# Side chains at the interface of a minibinder and a DUF6204 family protein

The starting design is a helical minibinder of 87 residues that sits with its second and third helices against a DUF6204 family protein from Actinomycetes. All structures and binding effects described here are inferred by computation, and none has been measured.

Target sequence: MSDRTYRVIVRGVFADLDEARRADLLATADRHDILDAAFTDEGTLVYDRALRTFSFRCVVRQPGDGDERTAVGHACDRAAATLAGRGVGHGPLRGSATSLDDMKIRRPRR

Starting design: SGEVSPEFEKVVKKVDKAFREVIREEGKENDEDIEWMLRRLKERLRENSKNPKKVRETLRKAFKFLEEEGFSKKSIKRLEKMVKKAL

Structure prediction before any mutation:
């Protein structure tokens, strides 16, 4: 019943970007390269200069009886907050979670 | 200048082929983030074609990315060997 650690990837598309928001995103795009992506507690926003899609990678810790939907929900909230802090609009968010504790067990390939 | 030599372009193509082979074996050929990573990898390899240290650093980042995407250690090790031969 120990805590579990999830790696969550949240994906979405930018929405309603005016010229100021586009300029801001482009000015910092090099800091958001997918090759520099990492799963962090605060979350790592990833996008490219096309300014269409983004991903957001974060770590969520929760009680071992929690489910993946709860971890995804927390990650989506963090992604939305991060984008809101930059005044950046987005469409619907999609998330997927992987339990790091389950990754220690070999699983059959599908 | 900014042009990539024909010799280095062959390296980029071999790296691309090696990555795509392992990606297909892992069943990840339709993963949008992996396709995005591969595109950026090739761009940064070309940008750093005359800097062997940066080329190796960029490749390490790509291997780490795949590991975090759940690729097996066996697949990553095989990919590393294939890429080393391409360099």
């Amino acid at each position: 019943m120990s805590d579990r650690t999830y790696r969550v990837i949240v994906r979405g598309v930018f929405a309603d970007l005016d010229e100021a928001r586009r300029a801001d995103l482009l000015a910092t795009a090099d800091r958001h390269d997918i090759l520099d992506a990492a799963f962090t507690d605060e979350g790592t926003l990833v996008y490219d200069r096309a300014l269409r899609t983004f991903s957001f990678r974060c770590v969520v810790r929760q009680p071992g009886d929690g489910d993946e939907r709860t971890a995804v929900g927390h990650a989506c909230d963090r992604a939305a907050a991060t984008l809101a802090g930059r005044g950046v609009g987005h469409g619907p968010l999609r998330g997927s979670a992987t339990s790091l504790d389950d990754m220690k067990i070999r699983r059959p390939r599908r | 200048s900014g042009e990539v030599s024909p010799e280095f372009e062959k390296v980029v193509k071999k790296v691309d082929k090696a990555f795509r082979e392992v990606i297909r074996e892992e069943g990840k050929e339709n993963d949008e983030d992996i396709e995005w990573m591969l595109r950026r990898l090739k761009e940064r390899l070309r940008e750093n074609s005359k800097n062997p240290k940066k080329v190796r650093e960029t490749l390490r980042k790509a291997f780490k990315f795949l590991e975090e995407e759940g690729f097996s250690k066996k697949s990553i090790k095989r990919l590393e060997k294939m890429v080393k031969k391409a360099l």

A short target helix presents Ile34 and Leu35, and the binder gathers Trp36, Met37, Leu41 and Phe65 around this hydrophobic pair. Charged patches lie alongside. The target's Asp33 and Asp36 pair with the binder's Arg40, Arg44 and Lys61, while Arg11 and Arg57 on the target's strands pair with the binder's Glu32, Asp33 and Glu69. Each variant makes one swap in the running best, initially the starting design.

## Helices 2 and 3 around target Ile34 and Leu35

Swapping Arg40 to Tyr in helix 2 gives a variant that is expected to be a weaker binder. Like the arginine, the tyrosine lies against target Asp33, Ile34 and Leu35, but the salt bridge to Asp33 becomes a hydrogen bond, and binder Arg44 loses contact with Leu35. This suggests that a neutral donor is an incomplete substitute for positive charge here.

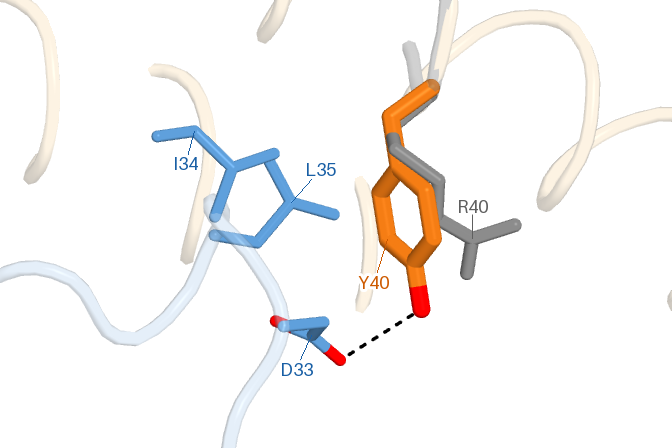
Arg40 to Tyr, with the old side chain in gray, the new one in orange, and target Asp33, Ile34 and Leu35 in blue. Only one of the repeated predictions is pictured each time, with dashes for its possible hydrogen bonds; a bond that most other predictions lack is treated as absent in the text.

With Arg39 to Trp, one residue earlier, predicted binding is about the same. Neither side chain keeps a consistent hold on the target in this comparison, so the large ring apparently finds nothing useful to cover. Arg39 stays.

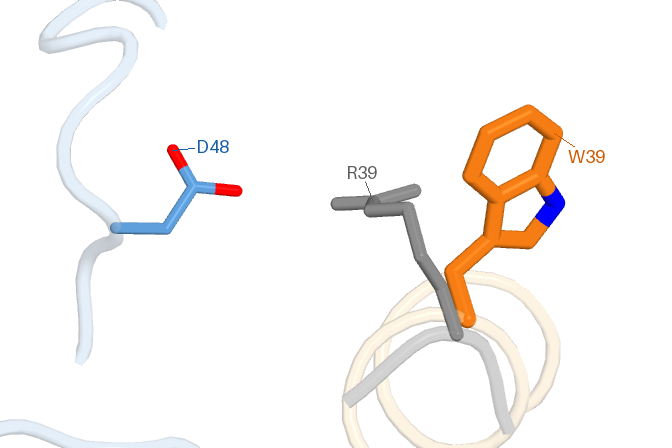
Arg39 to Trp, shown with target Asp48.

In helix 3, Phe65 to Glu is expected to make a weaker binder. The phenylalanine rests on target Ile34 and Arg57, while the glutamate still touches Ile34 and forms a salt bridge with Arg57. The new ion pair probably fails to repay the loss of the ring and the cost of stripping water from a carboxylate beside a hydrophobic residue.

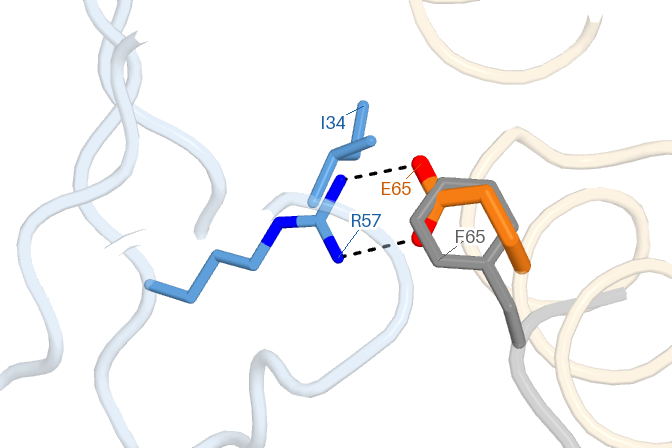
Phe65 to Glu, with target Ile34 and Arg57.

Back in helix 2, the Trp36 to Gln variant is expected to be neither a stronger nor a weaker binder. Tryptophan spreads across target Ile34, Val46, Tyr47 and Asp48, whereas glutamine reaches only Ile34. The indole's broad footprint thus seems to be worth less than its size implies. The swap is not kept.

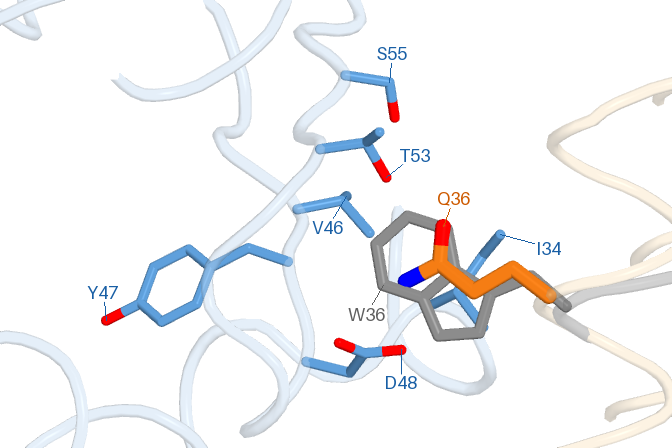
Trp36 to Gln, with target residues including Ile34, Val46, Tyr47 and Asp48.

Met37 to Arg yields what is expected to be a much weaker binder. Methionine covers both target Ile34 and Leu35, but arginine keeps only Ile34 and brings its charge close to target Arg57. Binder Phe65 also trades its contacts with Ile34 and Arg57 for one with Leu35. Repulsion and disturbed packing at the center of the interface probably both contribute.

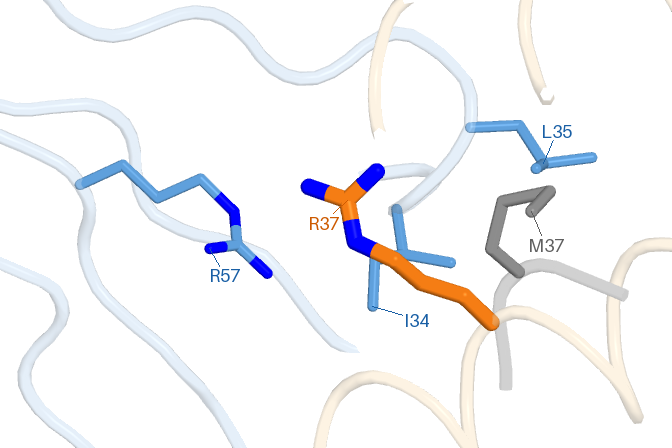
Met37 to Arg, with target Ile34, Leu35 and Arg57.

## Where helix 2 meets the target's strands

Changing the binder's Asp33 to Leu leaves expected binding essentially unchanged. The aspartate forms salt bridges with target Arg11 and Arg57 and touches Ile34; the leucine instead leans on Ile9 and Arg11. Nonpolar contact may roughly make up for the lost ion pairs. The starting design remains the running best.

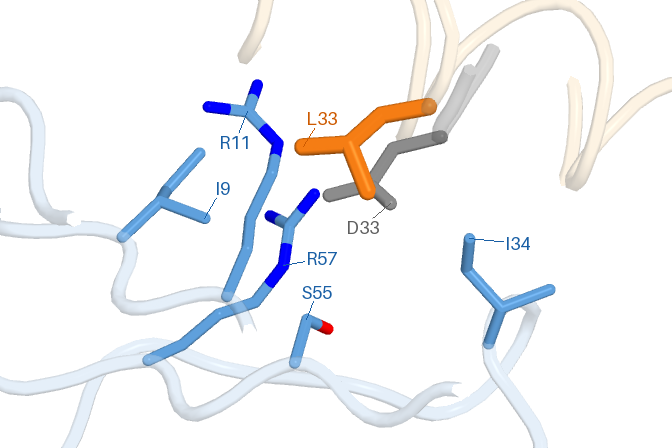
Binder Asp33 to Leu, with target Ile9, Arg11, Ile34, Ser55 and Arg57.

Swapping Trp36 to Met gives a variant that is expected to be a stronger binder. Methionine keeps the contacts with target Ile34, Tyr47 and Asp48 and gives up Val46. Nearby, new salt bridges join binder Asp31 to target Arg11 and binder Glu32 to target Arg52, although binder Phe65 leaves target Arg57. A slimmer, flexible hydrophobic side chain may let the start of helix 2 settle more comfortably. Met36 is carried forward in the running best.

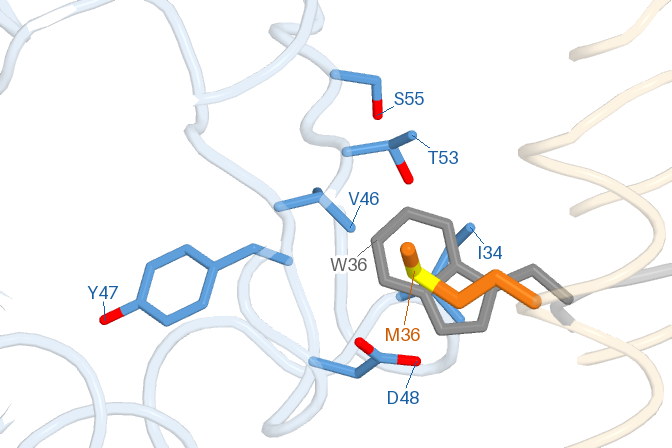
Trp36 to Met, with target residues including Ile34, Val46, Tyr47 and Asp48.

## The hydrophobic center and its acidic border

A much weaker binder is expected from Arg40 to Leu. The leucine touches target Asp33 and Leu35 but has neither the arginine's salt bridge to Asp33 nor its contact with Ile34. Binder Glu32 also parts from target Arg52, and binder Arg44 from target Leu35. Taken with the tyrosine variant, this points to a need for a long, positive side chain that can lie over the hydrophobic pair and still reach the carboxylate.

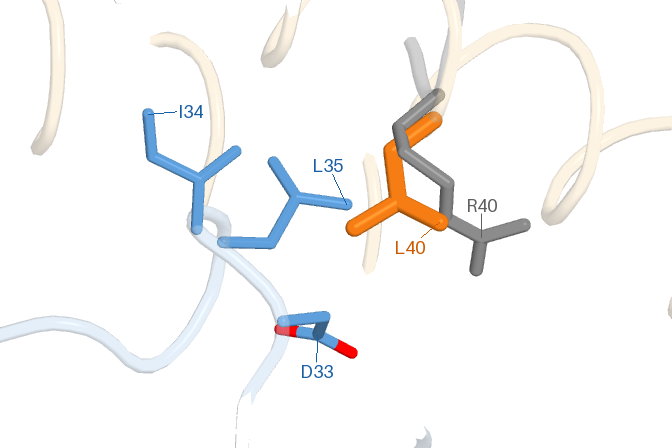
Arg40 to Leu, with target Asp33, Ile34 and Leu35.

The Met37 to Glu variant is expected to be a weaker binder. Glutamate touches target Ile34 and Leu35 just as methionine does, but binder Asp31 loses its salt bridge to target Arg11, and binder Lys61 comes off Leu35. Since charges of both signs fare worse here, the likely explanation is that this site prefers a nonpolar residue.

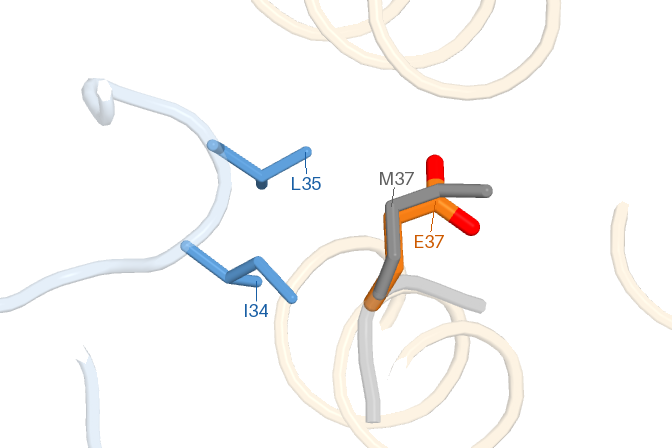
Met37 to Glu, with target Ile34 and Leu35.

On helix 3, Lys61 to Trp is expected to produce a far weaker binder. Lysine lies along target Leu35 and pairs with Asp36, whereas tryptophan merely grazes Leu35. The bridge from binder Glu32 to target Arg52 goes too. As with Arg40, the original residue offers a hydrocarbon stem and a charged tip, a combination that a bulky neutral ring apparently cannot replace.

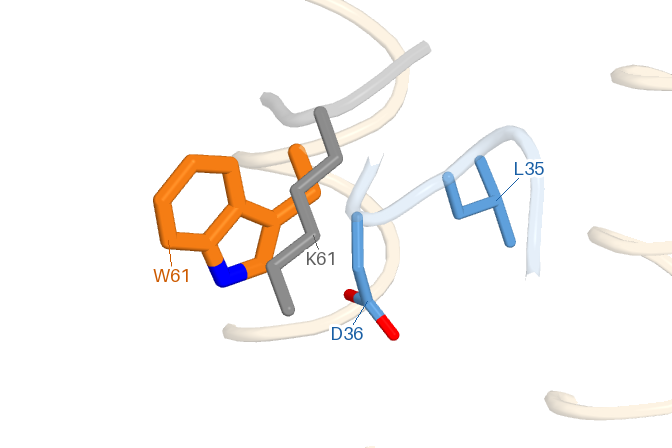
Lys61 to Trp, with target Leu35 and Asp36.

With Met36 to Asp in helix 2, the expectation is a weaker binder. Packing against target Ile34, Tyr47 and Asp48 shrinks to a glancing contact with Ile34. The salt bridges of binder Asp31 and Glu32 disappear, and binder Asp33 no longer touches Ile34. Aspartate is probably too short and polar for this surface, and its charge may be unwelcome near target Asp48.

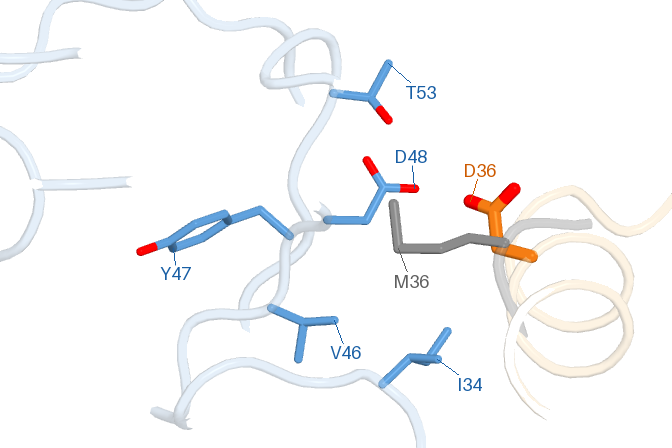
Met36 to Asp, with target Ile34, Val46, Tyr47, Asp48 and Thr53.

Ala62 to Leu, in helix 3, is expected to give a weaker binder. Both side chains make only marginal contact with target Leu35, so the added bulk gains nothing visible. The contacts do not explain the decline.

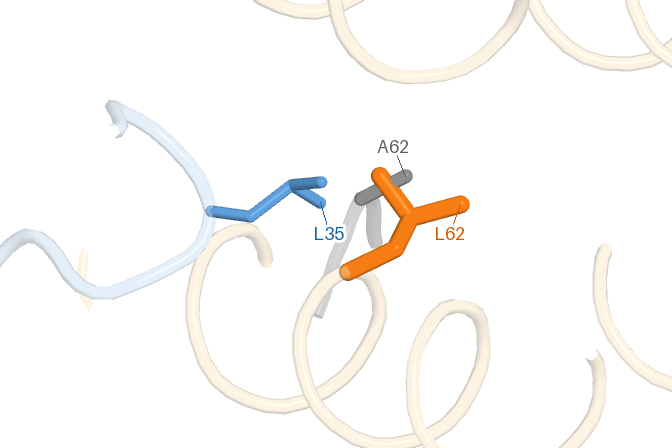
Ala62 to Leu, with target Leu35.

## Facing target Arg11 and Arg57

After Glu69 to Gln, farther along helix 3, the design is expected to be an equally strong binder, or nearly so. Glutamate's salt bridges with target Arg11 and Arg57 give way to light contact with Ile9 and Arg57, and binder Glu32 loses target Arg52. These ion pairs may add little on balance, as is common when water can solvate the separated charges. Glu69 is retained.

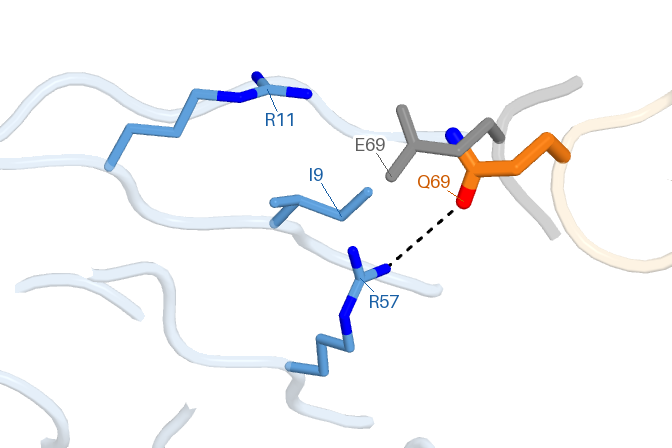
Glu69 to Gln, with target Ile9, Arg11 and Arg57.

Changing the binder's Asp33 to Gln in helix 2 is expected to make a stronger binder. In the running best, the aspartate pairs with target Arg11 and Arg57, touches Ile34 and hydrogen bonds to Ser55. Glutamine gives up the salt bridges, but it fits against Arg11, Ile34 and Ser55 and hydrogen bonds to both Ser55 and Arg57. The earlier leucine variant suggests that the charge is dispensable, and glutamine may gain by combining packing with polar bonds at a lower desolvation cost than aspartate. Gln33 joins Met36 in the running best.

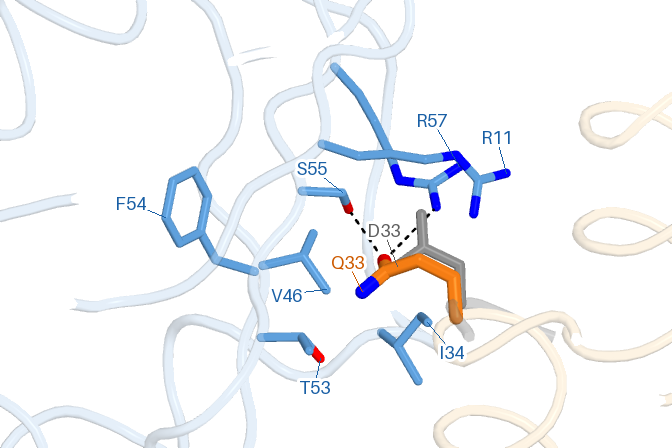
Binder Asp33 to Gln, with target residues including Arg11, Ile34, Ser55 and Arg57.

## Helix 3 beside target Leu35

The variant with Ala62 to Ile is expected to be a weaker binder. Isoleucine makes real contact with target Leu35, which alanine only brushes, but binder Met37 and Lys61 both lose theirs. Because leucine also fares worse here, a reasonable inference is that the position has little room, although only isoleucine visibly costs its neighbors their contacts.

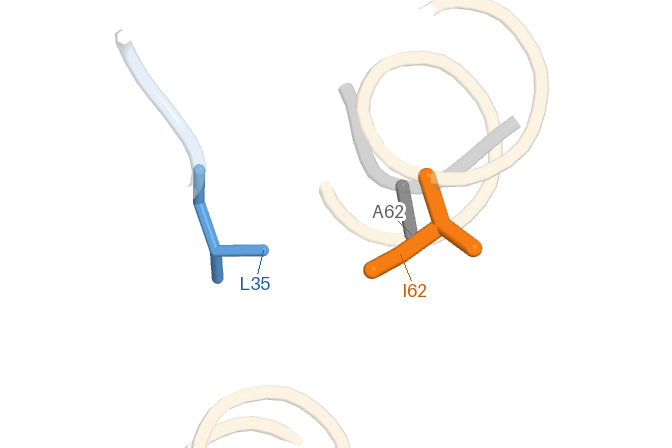
Ala62 to Ile, with target Leu35.

## Helix 1

Glu21 to Ile makes no appreciable difference to predicted binding. Neither residue engages the target in any lasting way, so exchanging a charge for a hydrophobic group presumably goes unfelt at the interface. The running best keeps Glu21.

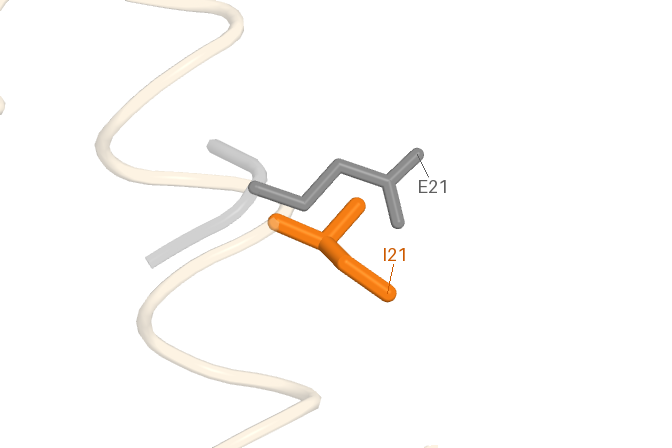
Glu21 to Ile, with no target residue near enough to draw.

Trimming Ile23 to Val is expected to give a binder of similar strength. The position has no persistent target contact before or after, and the helix appears to tolerate a slightly smaller branched side chain. The swap is not carried forward.

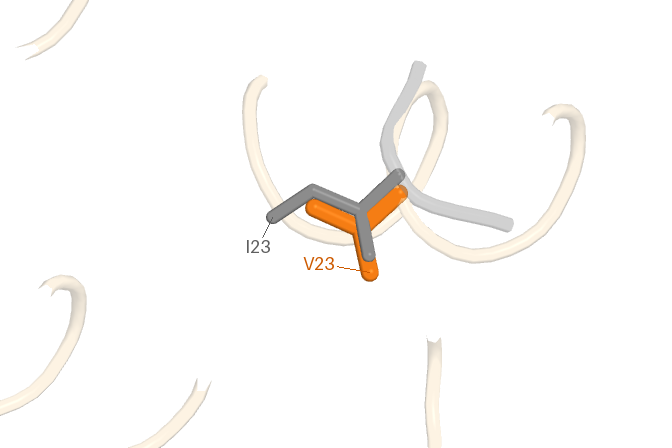
Ile23 to Val, with the target's residues too distant to show.

With Lys14 to Arg, the expected binding strength stays about level. The positive charge is preserved, and neither side chain settles against the target, so there is little reason for the interface to respond. Lys14 remains.

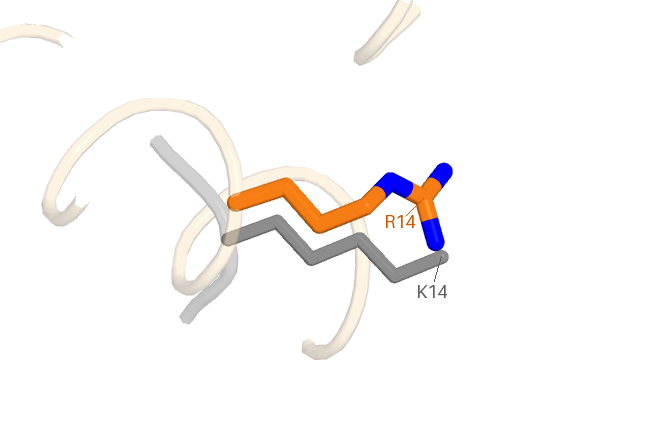
Lys14 to Arg, with no target residue within drawing range.

## The whole interface

The best design overall carries Trp36 to Met and Asp33 to Gln. It is expected to be a much stronger binder than the starting design, and its interface is predicted with confidence.

Final design: SGEVSPEFEKVVKKVDKAFREVIREEGKENDEQIEMMLRRLKERLRENSKNPKKVRETLRKAFKFLEEEGFSKKSIKRLEKMVKKAL

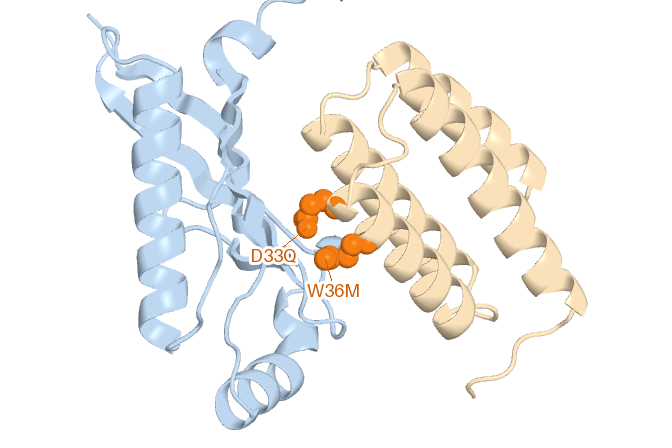
The final complex, with the target in pale blue, the binder in pale orange, and the changed side chains, Gln33 and Met36, as orange spheres.

The predictions favor a binder that covers target Ile34 and Leu35 with well-fitted nonpolar side chains: methionine at binder positions 36 and 37, phenylalanine at 65, and a small alanine at 62. Beside them, they favor long, positive residues that touch Leu35 while reaching target Asp33 or Asp36. Binder Arg40 and Lys61 are the clearest cases, and Arg44 makes similar contacts but is untested.

Toward the target's strands, the preference is for a neutral glutamine at binder position 33, able to pack and to hydrogen bond with target Ser55 and Arg57. Salt bridges on this side seem less critical, since binder Glu69 can lose its charge with little predicted effect. The swaps tried in helix 1 offer no gain, nor does tryptophan in place of binder Arg39, though that arginine pairs with target Asp48 in the final model. The changes to avoid, by these predictions, are adding charge at binder position 37, placing an acid at 36 or 65, removing the positive charge at 40 or 61, and enlarging the side chain at 62.